The target is the bacterial polar-differentiation response regulator DivK.

Target sequence: MAVKILIVEDNELNLDMLSRRLQRKGYEVSSAVDGEKGVIMARDEHPDLILMDLSLPVLDGYGATRQLKSDPKTQSIPIIALTAHAMVGDREKAVAAGCDEYEVKPIDLPRLLEKIERLVKKPAE

Starting binder sequence: GPLTPAEMRYQDFEMNQIFLEFDQMADAVEALEGKISKKEVNRKYDELEAKLDEKFAKMREKFQ

The two are predicted to dock like this:
């Protein structure tokens, strides 16, 4: 069975591009365009990993991450934060919210894939 | 200093142009699937990824 990734990103062009790139690598991908929808979909679909844009409208990625990490149903799902800037304070805020890893946009796909693989166990053979 | 609202809008515009170009090129390769060999399709996607990586590298230098 394919590893399931939920992408939470409000820029639909970036979302489509990242989805297509991950799907070509064999991942099953679902998507949400805001943090509130992201939380709902994580609870309903139980993805193996979440890519969380931190700069989301309505419920931002920090808030969404905190909600997911406080809920027993979703707290075990690894979350990789995606951010537009690699400032020291941004990494600390992502860690404080509960993010497991952190990537700066524009995404370096090899680095992202390495982190995804490390955080998610592949299905047993 | 920090980016002004106008500078952030310019950065967003540049990124969206890259995303749009990728989508257009990916759509073109997708339209060839089933019409050319799987090896040739994969080669075209590899070329697309290389172009995307070059554009992203330029963006990182520009806005870092």
């Amino acid at each position: 069975m394919a590893v399931k990734i939920l992408i939470v990103e409000d820029n639909e062009l970036n979302l489509d591009m990242l989805s297509r790139r991950l799907q070509r690598k064999g991942y099953e991908v679902s998507s949400a365009v805001d943090g509130e929808k992201g939380v709902i979909m994580a609870r309903d679909e139980h993805p193996d990993l979440i890519l969380m844009d931190l700069s989301l409208p309505v419920l931002d990625g920090y808030g969404a991450t905190r909600q997911l990490k406080s809920d027993p149903k979703t707290q075990s799902i690894p979350i990789i934060a995606l951010t537009a800037h690699a400032m020291v304070g941004d990494r600390e805020k992502a860690v404080a919210a509960g993010c497991d890893e952190y990537e700066v946009k524009p995404i370096d796909l090899p680095r992202l894939l390495e982190k995804i693989e490390r955080l998610v166990k592949k299905p047993a053979e | 200093g920090p980016l002004t609202p106008a500078e952030m809008r310019y950065q967003d515009f540049e990124m969206n142009q890259i995303f749009l170009e990728f989508d257009q090129m990916a759509d073109a390769v997708e339209a060839l699937e089933g019409k050319i060999s799987k090896k040739e399709v994969n080669r075209k996607y590899d070329e697309l990824e290389a172009k995307l990586d070059e554009k992203f590298a330029k963006m990182r230098e520009k806005f870092q």

All structures and binding effects here are computed predictions that await experimental testing.

## Design 1

Q: Binder Ala26 grazes target Arg20. What does serine in place of Ala26 do?

A: Predicted binding is essentially unchanged, so the starting binder remains the parent sequence. Serine packs against Arg20 and hydrogen-bonds to it, perhaps only replacing bonds otherwise made with water.

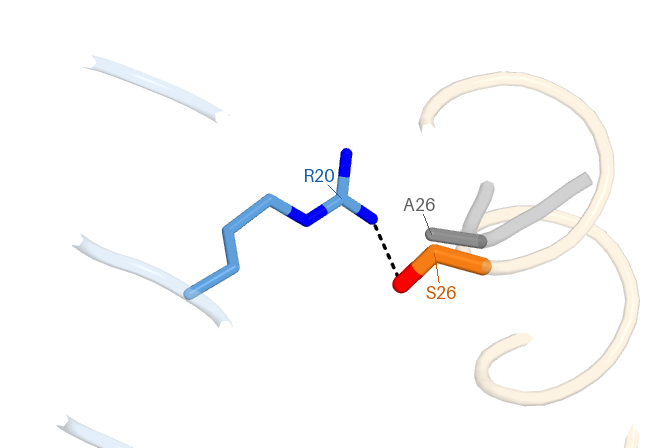
Serine (orange) in place of Ala26 (gray), with target Arg20 (blue). Here and below, any dashes link polar atoms that lie close in one sampled model; the description keeps to bonds found in a majority of the models.

## Design 2

Q: Binder Phe22 rests against target Met17 and Arg21. How does glutamine in place of Phe22 fare?

A: It ties with the parent sequence in predicted binding and is not kept. Glutamine only brushes Met17, suggesting that the ring's packing is dispensable.

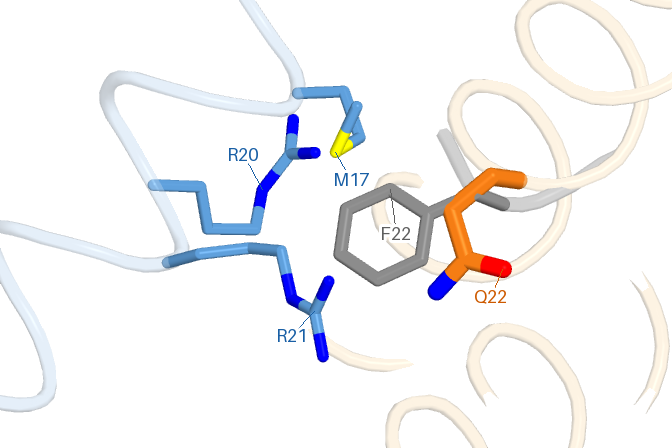
Glutamine in place of Phe22, with target Met17, Arg20 and Arg21.

## Design 3

Q: Binder Phe22 contacts target Met17 and Arg21, while Phe56 contacts Met17 and Pro106. What follows from leucine in place of Phe22 plus serine in place of Phe56?

A: The pair is predicted to impair binding and is dropped. Leucine merely skims target Met17, and serine skims Pro106 and Ile107. Lost nonpolar packing is the likely cause, though the edits are not separated.

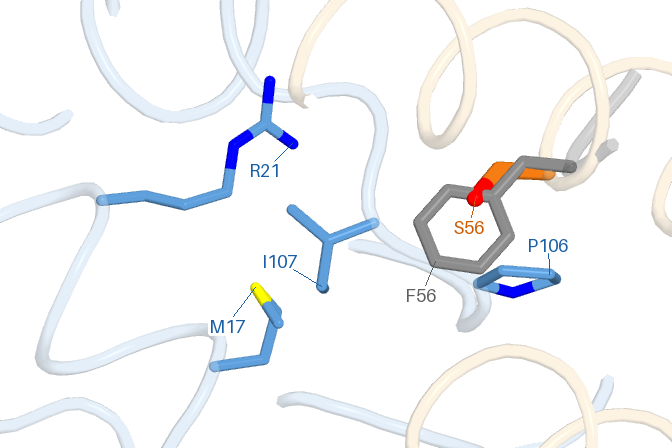
Serine in place of Phe56, with target Met17, Arg21, Pro106 and Ile107.

## Design 4

Q: Binder Tyr45 lies against target Arg24. Does glutamate in place of Tyr45 matter?

A: Predicted binding holds steady, and the parent sequence stays. Glutamate also packs against Arg24, but forms no salt bridge despite its opposite charge.

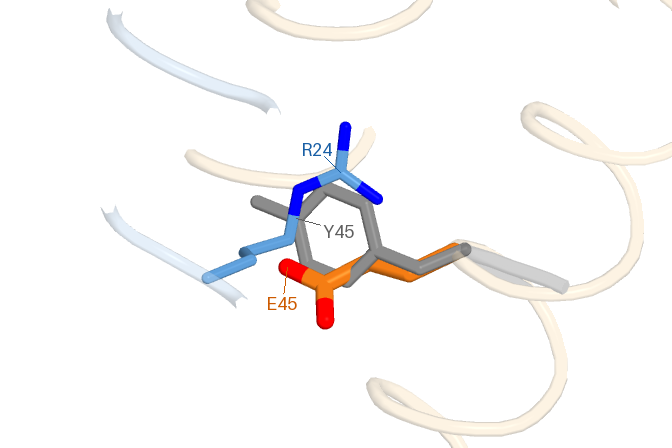
Glutamate in place of Tyr45, with target Arg24.

## Design 5

Q: Binder Asn16 hydrogen-bonds to target Asn11 and touches Leu13. What about tyrosine in place of Asn16?

A: This edit is predicted to impair binding and is set aside. No reliable bound arrangement emerges, so its contacts are unknown. The ring may be too large for this polar site.

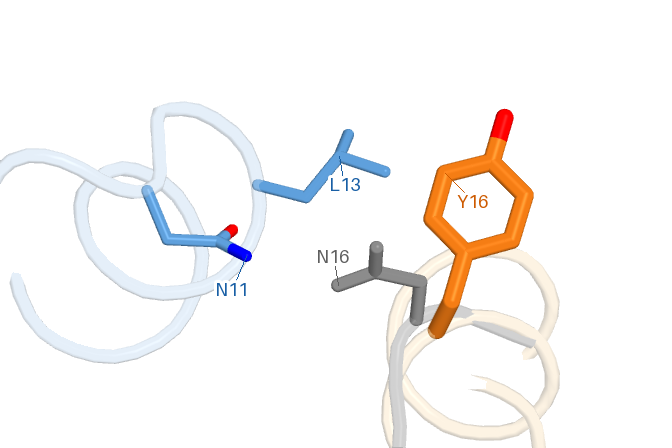
Tyrosine in place of Asn16, with target Asn11 and Leu13.

## Design 6

Q: Binder Arg60, on the second helix, leans on target Pro106 and hydrogen-bonds to its backbone. What does glutamate in place of Arg60 do?

A: It is predicted to impair binding severely and is discarded. The complex cannot be modelled confidently, but glutamate cannot donate a hydrogen bond to a backbone carbonyl, which may explain the loss.

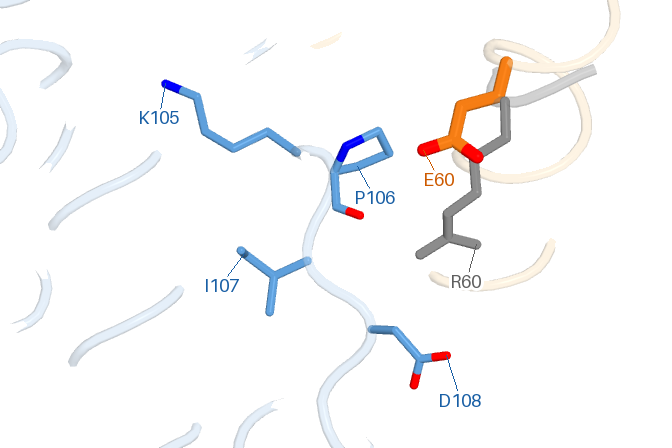
Glutamate in place of Arg60, overlaid on the parent sequence's pose, with target Lys105 through Asp108.

## Design 7

Q: Given that same contact with target Pro106, how does proline in place of Arg60 fare?

A: Proline is predicted to impair binding greatly, so Arg60 stays. The binder's placement is again uncertain. Proline lacks arginine's hydrogen-bond donors and may also distort the helix.

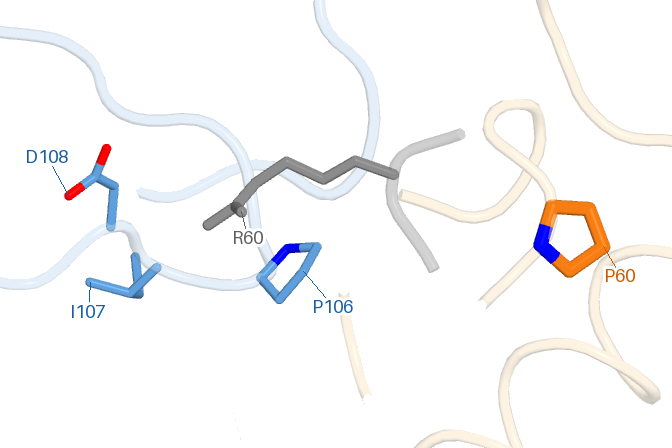
Proline in place of Arg60, overlaid on the parent sequence's pose, with target Pro106, Ile107 and Asp108.

## Design 8

Q: Binder Phe19, on the first helix, meets target Asn11, Leu13, Asn14 and Met17. What about leucine in place of Phe19?

A: The edit is predicted to improve binding greatly, and this design becomes the parent sequence. Leucine keeps all those contacts except Asn11, while binder Met15 gains target Lys105 among other shifts. A smaller, branched nonpolar side chain probably seats better against the target helix.

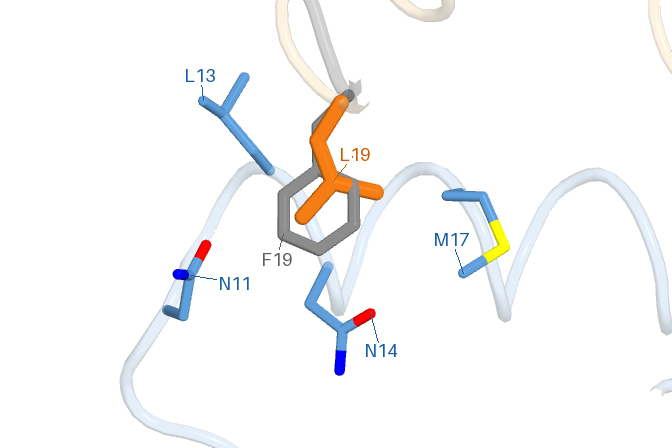
Leucine in place of Phe19, with target Asn11, Leu13, Asn14 and Met17.

## Design 9

Q: Binder Tyr45 packs against target Arg24. What happens with leucine in place of Tyr45?

A: No real change in binding is predicted, and tyrosine stays. Leucine preserves the contact, as glutamate does, so an aromatic ring seems unnecessary.

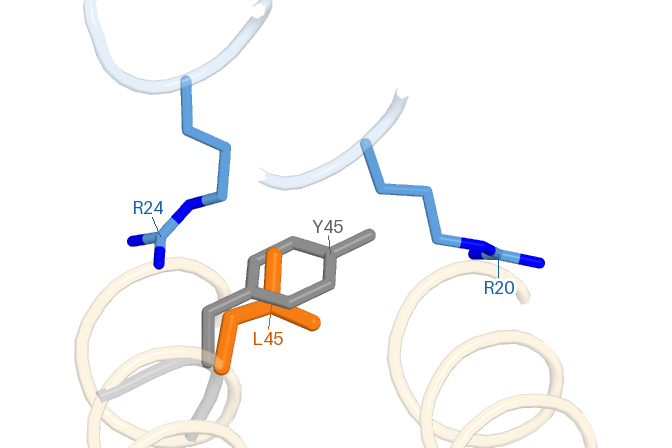
Leucine in place of Tyr45, with target Arg20 and Arg24.

## Design 10

Q: Binder Ala26 now sits against target Arg20. What does tyrosine in place of Ala26 do?

A: Tyrosine is predicted to impair binding and is not kept. It reaches target Met17 as well as Arg20, but binder Met15, Phe22 and Asp23 each lose a packing contact. Its bulk may shift the first helix.

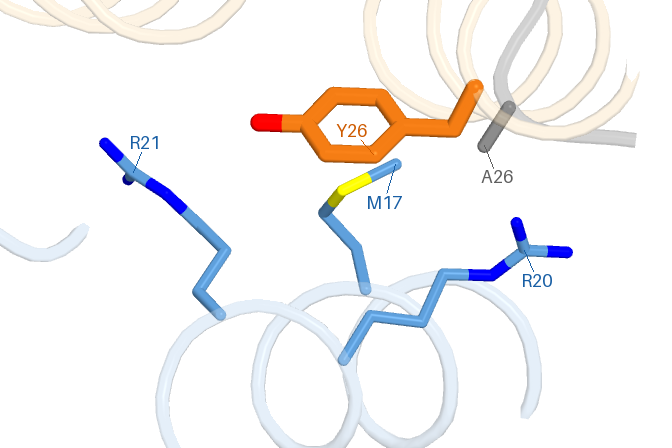
Tyrosine in place of Ala26, with target Met17, Arg20 and Arg21.

## Design 11

Q: Binder Phe56 spans target Met17 and Pro106. How does alanine in place of Phe56 compare?

A: Phenylalanine stays, because alanine is predicted to impair binding. The methyl group touches Pro106 but misses Met17, probably leaving a gap between these nonpolar residues.

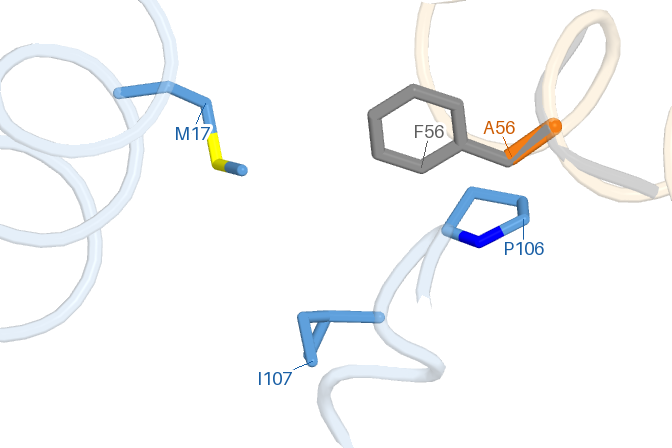
Alanine in place of Phe56, with target Met17, Pro106 and Ile107.

## Design 12

Q: Binder Asn42 grazes target Arg24, and Phe56 contacts Met17 and Pro106. What comes of serine in place of Asn42 with tryptophan in place of Phe56?

A: Together they are predicted to impair binding sharply, and neither is kept. Serine still grazes Arg24, while tryptophan adds target Ile107 to the existing contacts. Those contacts do not explain the loss. The larger ring might fit poorly, but either edit could contribute.

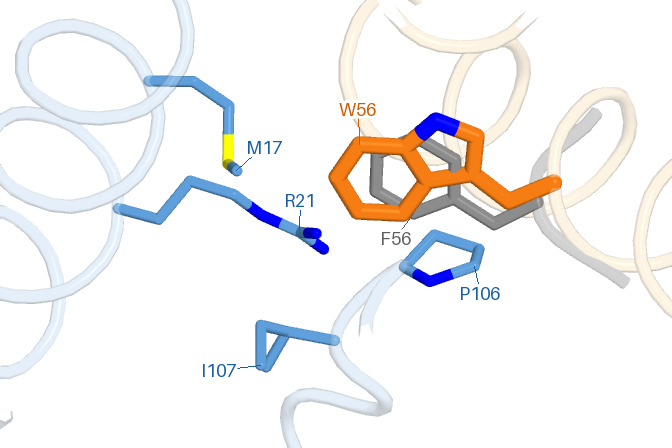
Tryptophan in place of Phe56, with target Met17, Arg21, Pro106 and Ile107.

## Design 13

Q: Binder Leu19 nestles against target Leu13, Asn14 and Met17, and binder Glu30 forms a salt bridge with target Arg20. What about lysine in place of Leu19 and aspartate in place of Glu30?

A: This combination is predicted to impair binding heavily and is dropped. Aspartate retains the bridge. Lysine touches Leu13 and Met17 and hydrogen-bonds to Asn14, while binder Asn16 loses its bond to target Asn11. Placing a charge among nonpolar groups may be costly, although that edit is not tested alone.

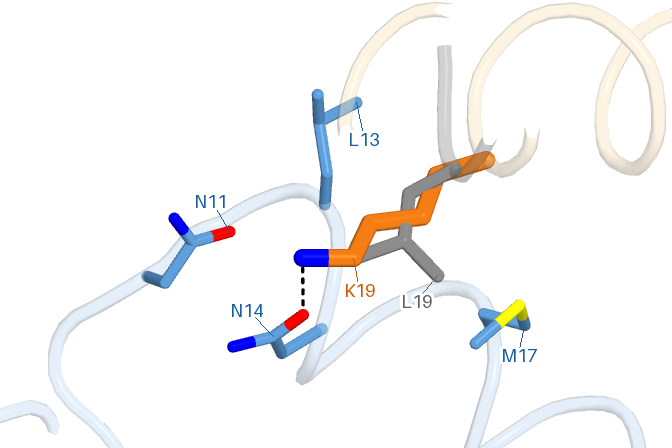
Lysine in place of Leu19, with target Asn11, Leu13, Asn14 and Met17.

## Design 14

Q: Binder Ala26 contacts target Arg20, and Asn42 lightly touches Arg24. How do glutamate in place of Ala26 and glutamate in place of Asn42 fare together?

A: They are predicted to impair binding greatly, so the parent sequence stands. Each glutamate forms a salt bridge with its neighboring arginine, leaving the loss unexplained by contacts. Crowding more negative charge onto an already acidic face is one possibility.

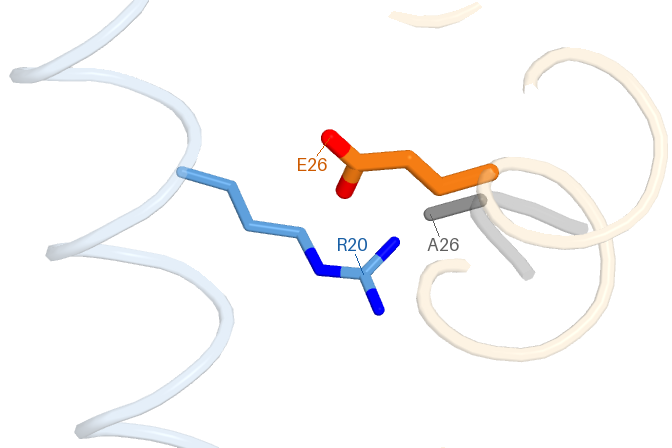
Glutamate in place of Ala26, with target Arg20.

## Design 15

Q: Binder Met8 lies against target His85 and Met87, and binder Leu20 brushes target Leu13. What do isoleucine in place of Met8 and tyrosine in place of Leu20 do?

A: Predicted binding stays level, and neither edit is carried forward. Isoleucine retains only His85, and tyrosine just brushes Leu13, suggesting that both positions are peripheral.

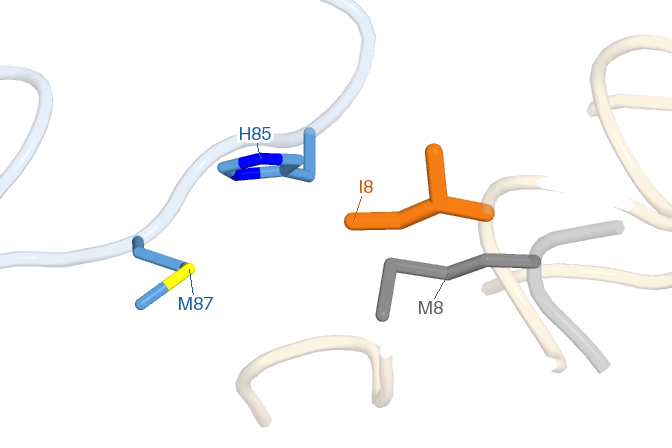
Isoleucine in place of Met8, with target His85 and Met87.

## Design 16

Q: Binder Gln11 skims target Ala84 and His85, while binder Asp23 touches target Leu13 near the like-charged Asp16. What follows from lysine in place of Gln11 and lysine in place of Asp23?

A: The pair is predicted to improve binding, and both edits join the parent sequence. Lys11 hydrogen-bonds to the backbones of target Ala84 and Lys105. Lys23 packs against target Asp16, though close to the positive Arg20. The new bonds, relief of repulsion between the aspartates, or both could be responsible.

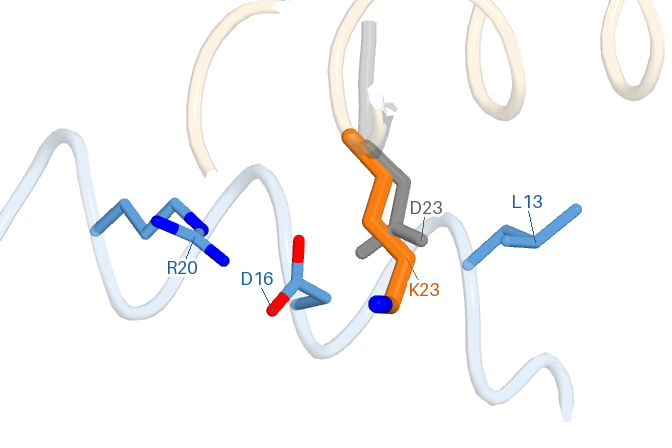
Lysine in place of Asp23, with target Leu13, Asp16 and Arg20.

## Design 17

Q: Binder Asn16 hydrogen-bonds to target Asn11. Does aspartate in place of Asn16 matter?

A: Binding is predicted to be about the same, and asparagine stays. Aspartate preserves the bond, probably because it is so similar in size and shape.

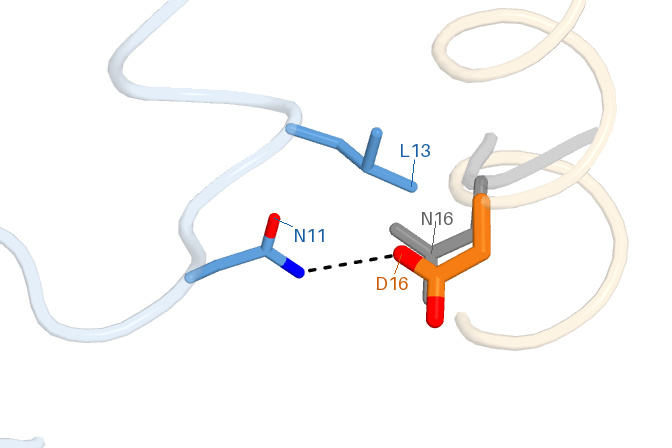
Aspartate in place of Asn16, with target Asn11 and Leu13.

## What the predictions favor

The best design carries lysine in place of Gln11, leucine in place of Phe19 and lysine in place of Asp23. Together these are predicted to improve binding greatly over the start.

Best sequence: GPLTPAEMRYKDFEMNQILLEFKQMADAVEALEGKISKKEVNRKYDELEAKLDEKFAKMREKFQ

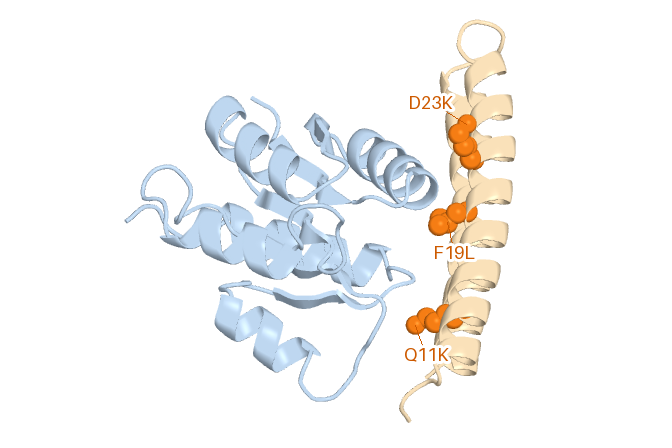
The whole complex, with the target pale blue, the binder pale orange and side chains that differ from the start as orange spheres.

The predictions favor a closely fitted nonpolar center, with binder Leu19 against target Leu13 and Met17, and binder Phe56 between Met17 and Pro106. Around it, they favor binder Arg60 bonding to the Pro106 backbone and a short polar residue at position 16 facing target Asn11. Lysines at binder positions 11 and 23 are favored as a pair. In the best design, binder Asp27, Glu30, Asp46, Glu49 and Asp53 form salt bridges with the target's row of Arg20, Arg21 and Arg24.

Binder position 26 does best small, while positions 8, 20, 22 and 45 tolerate some change. The predictions disfavor tyrosine at 16 or 26, alanine at 56, and glutamate or proline at 60. On the less direct evidence of paired edits, they also argue against lysine at 19, serine or tryptophan at 56, and extra glutamates at 26 and 42, even where those form salt bridges.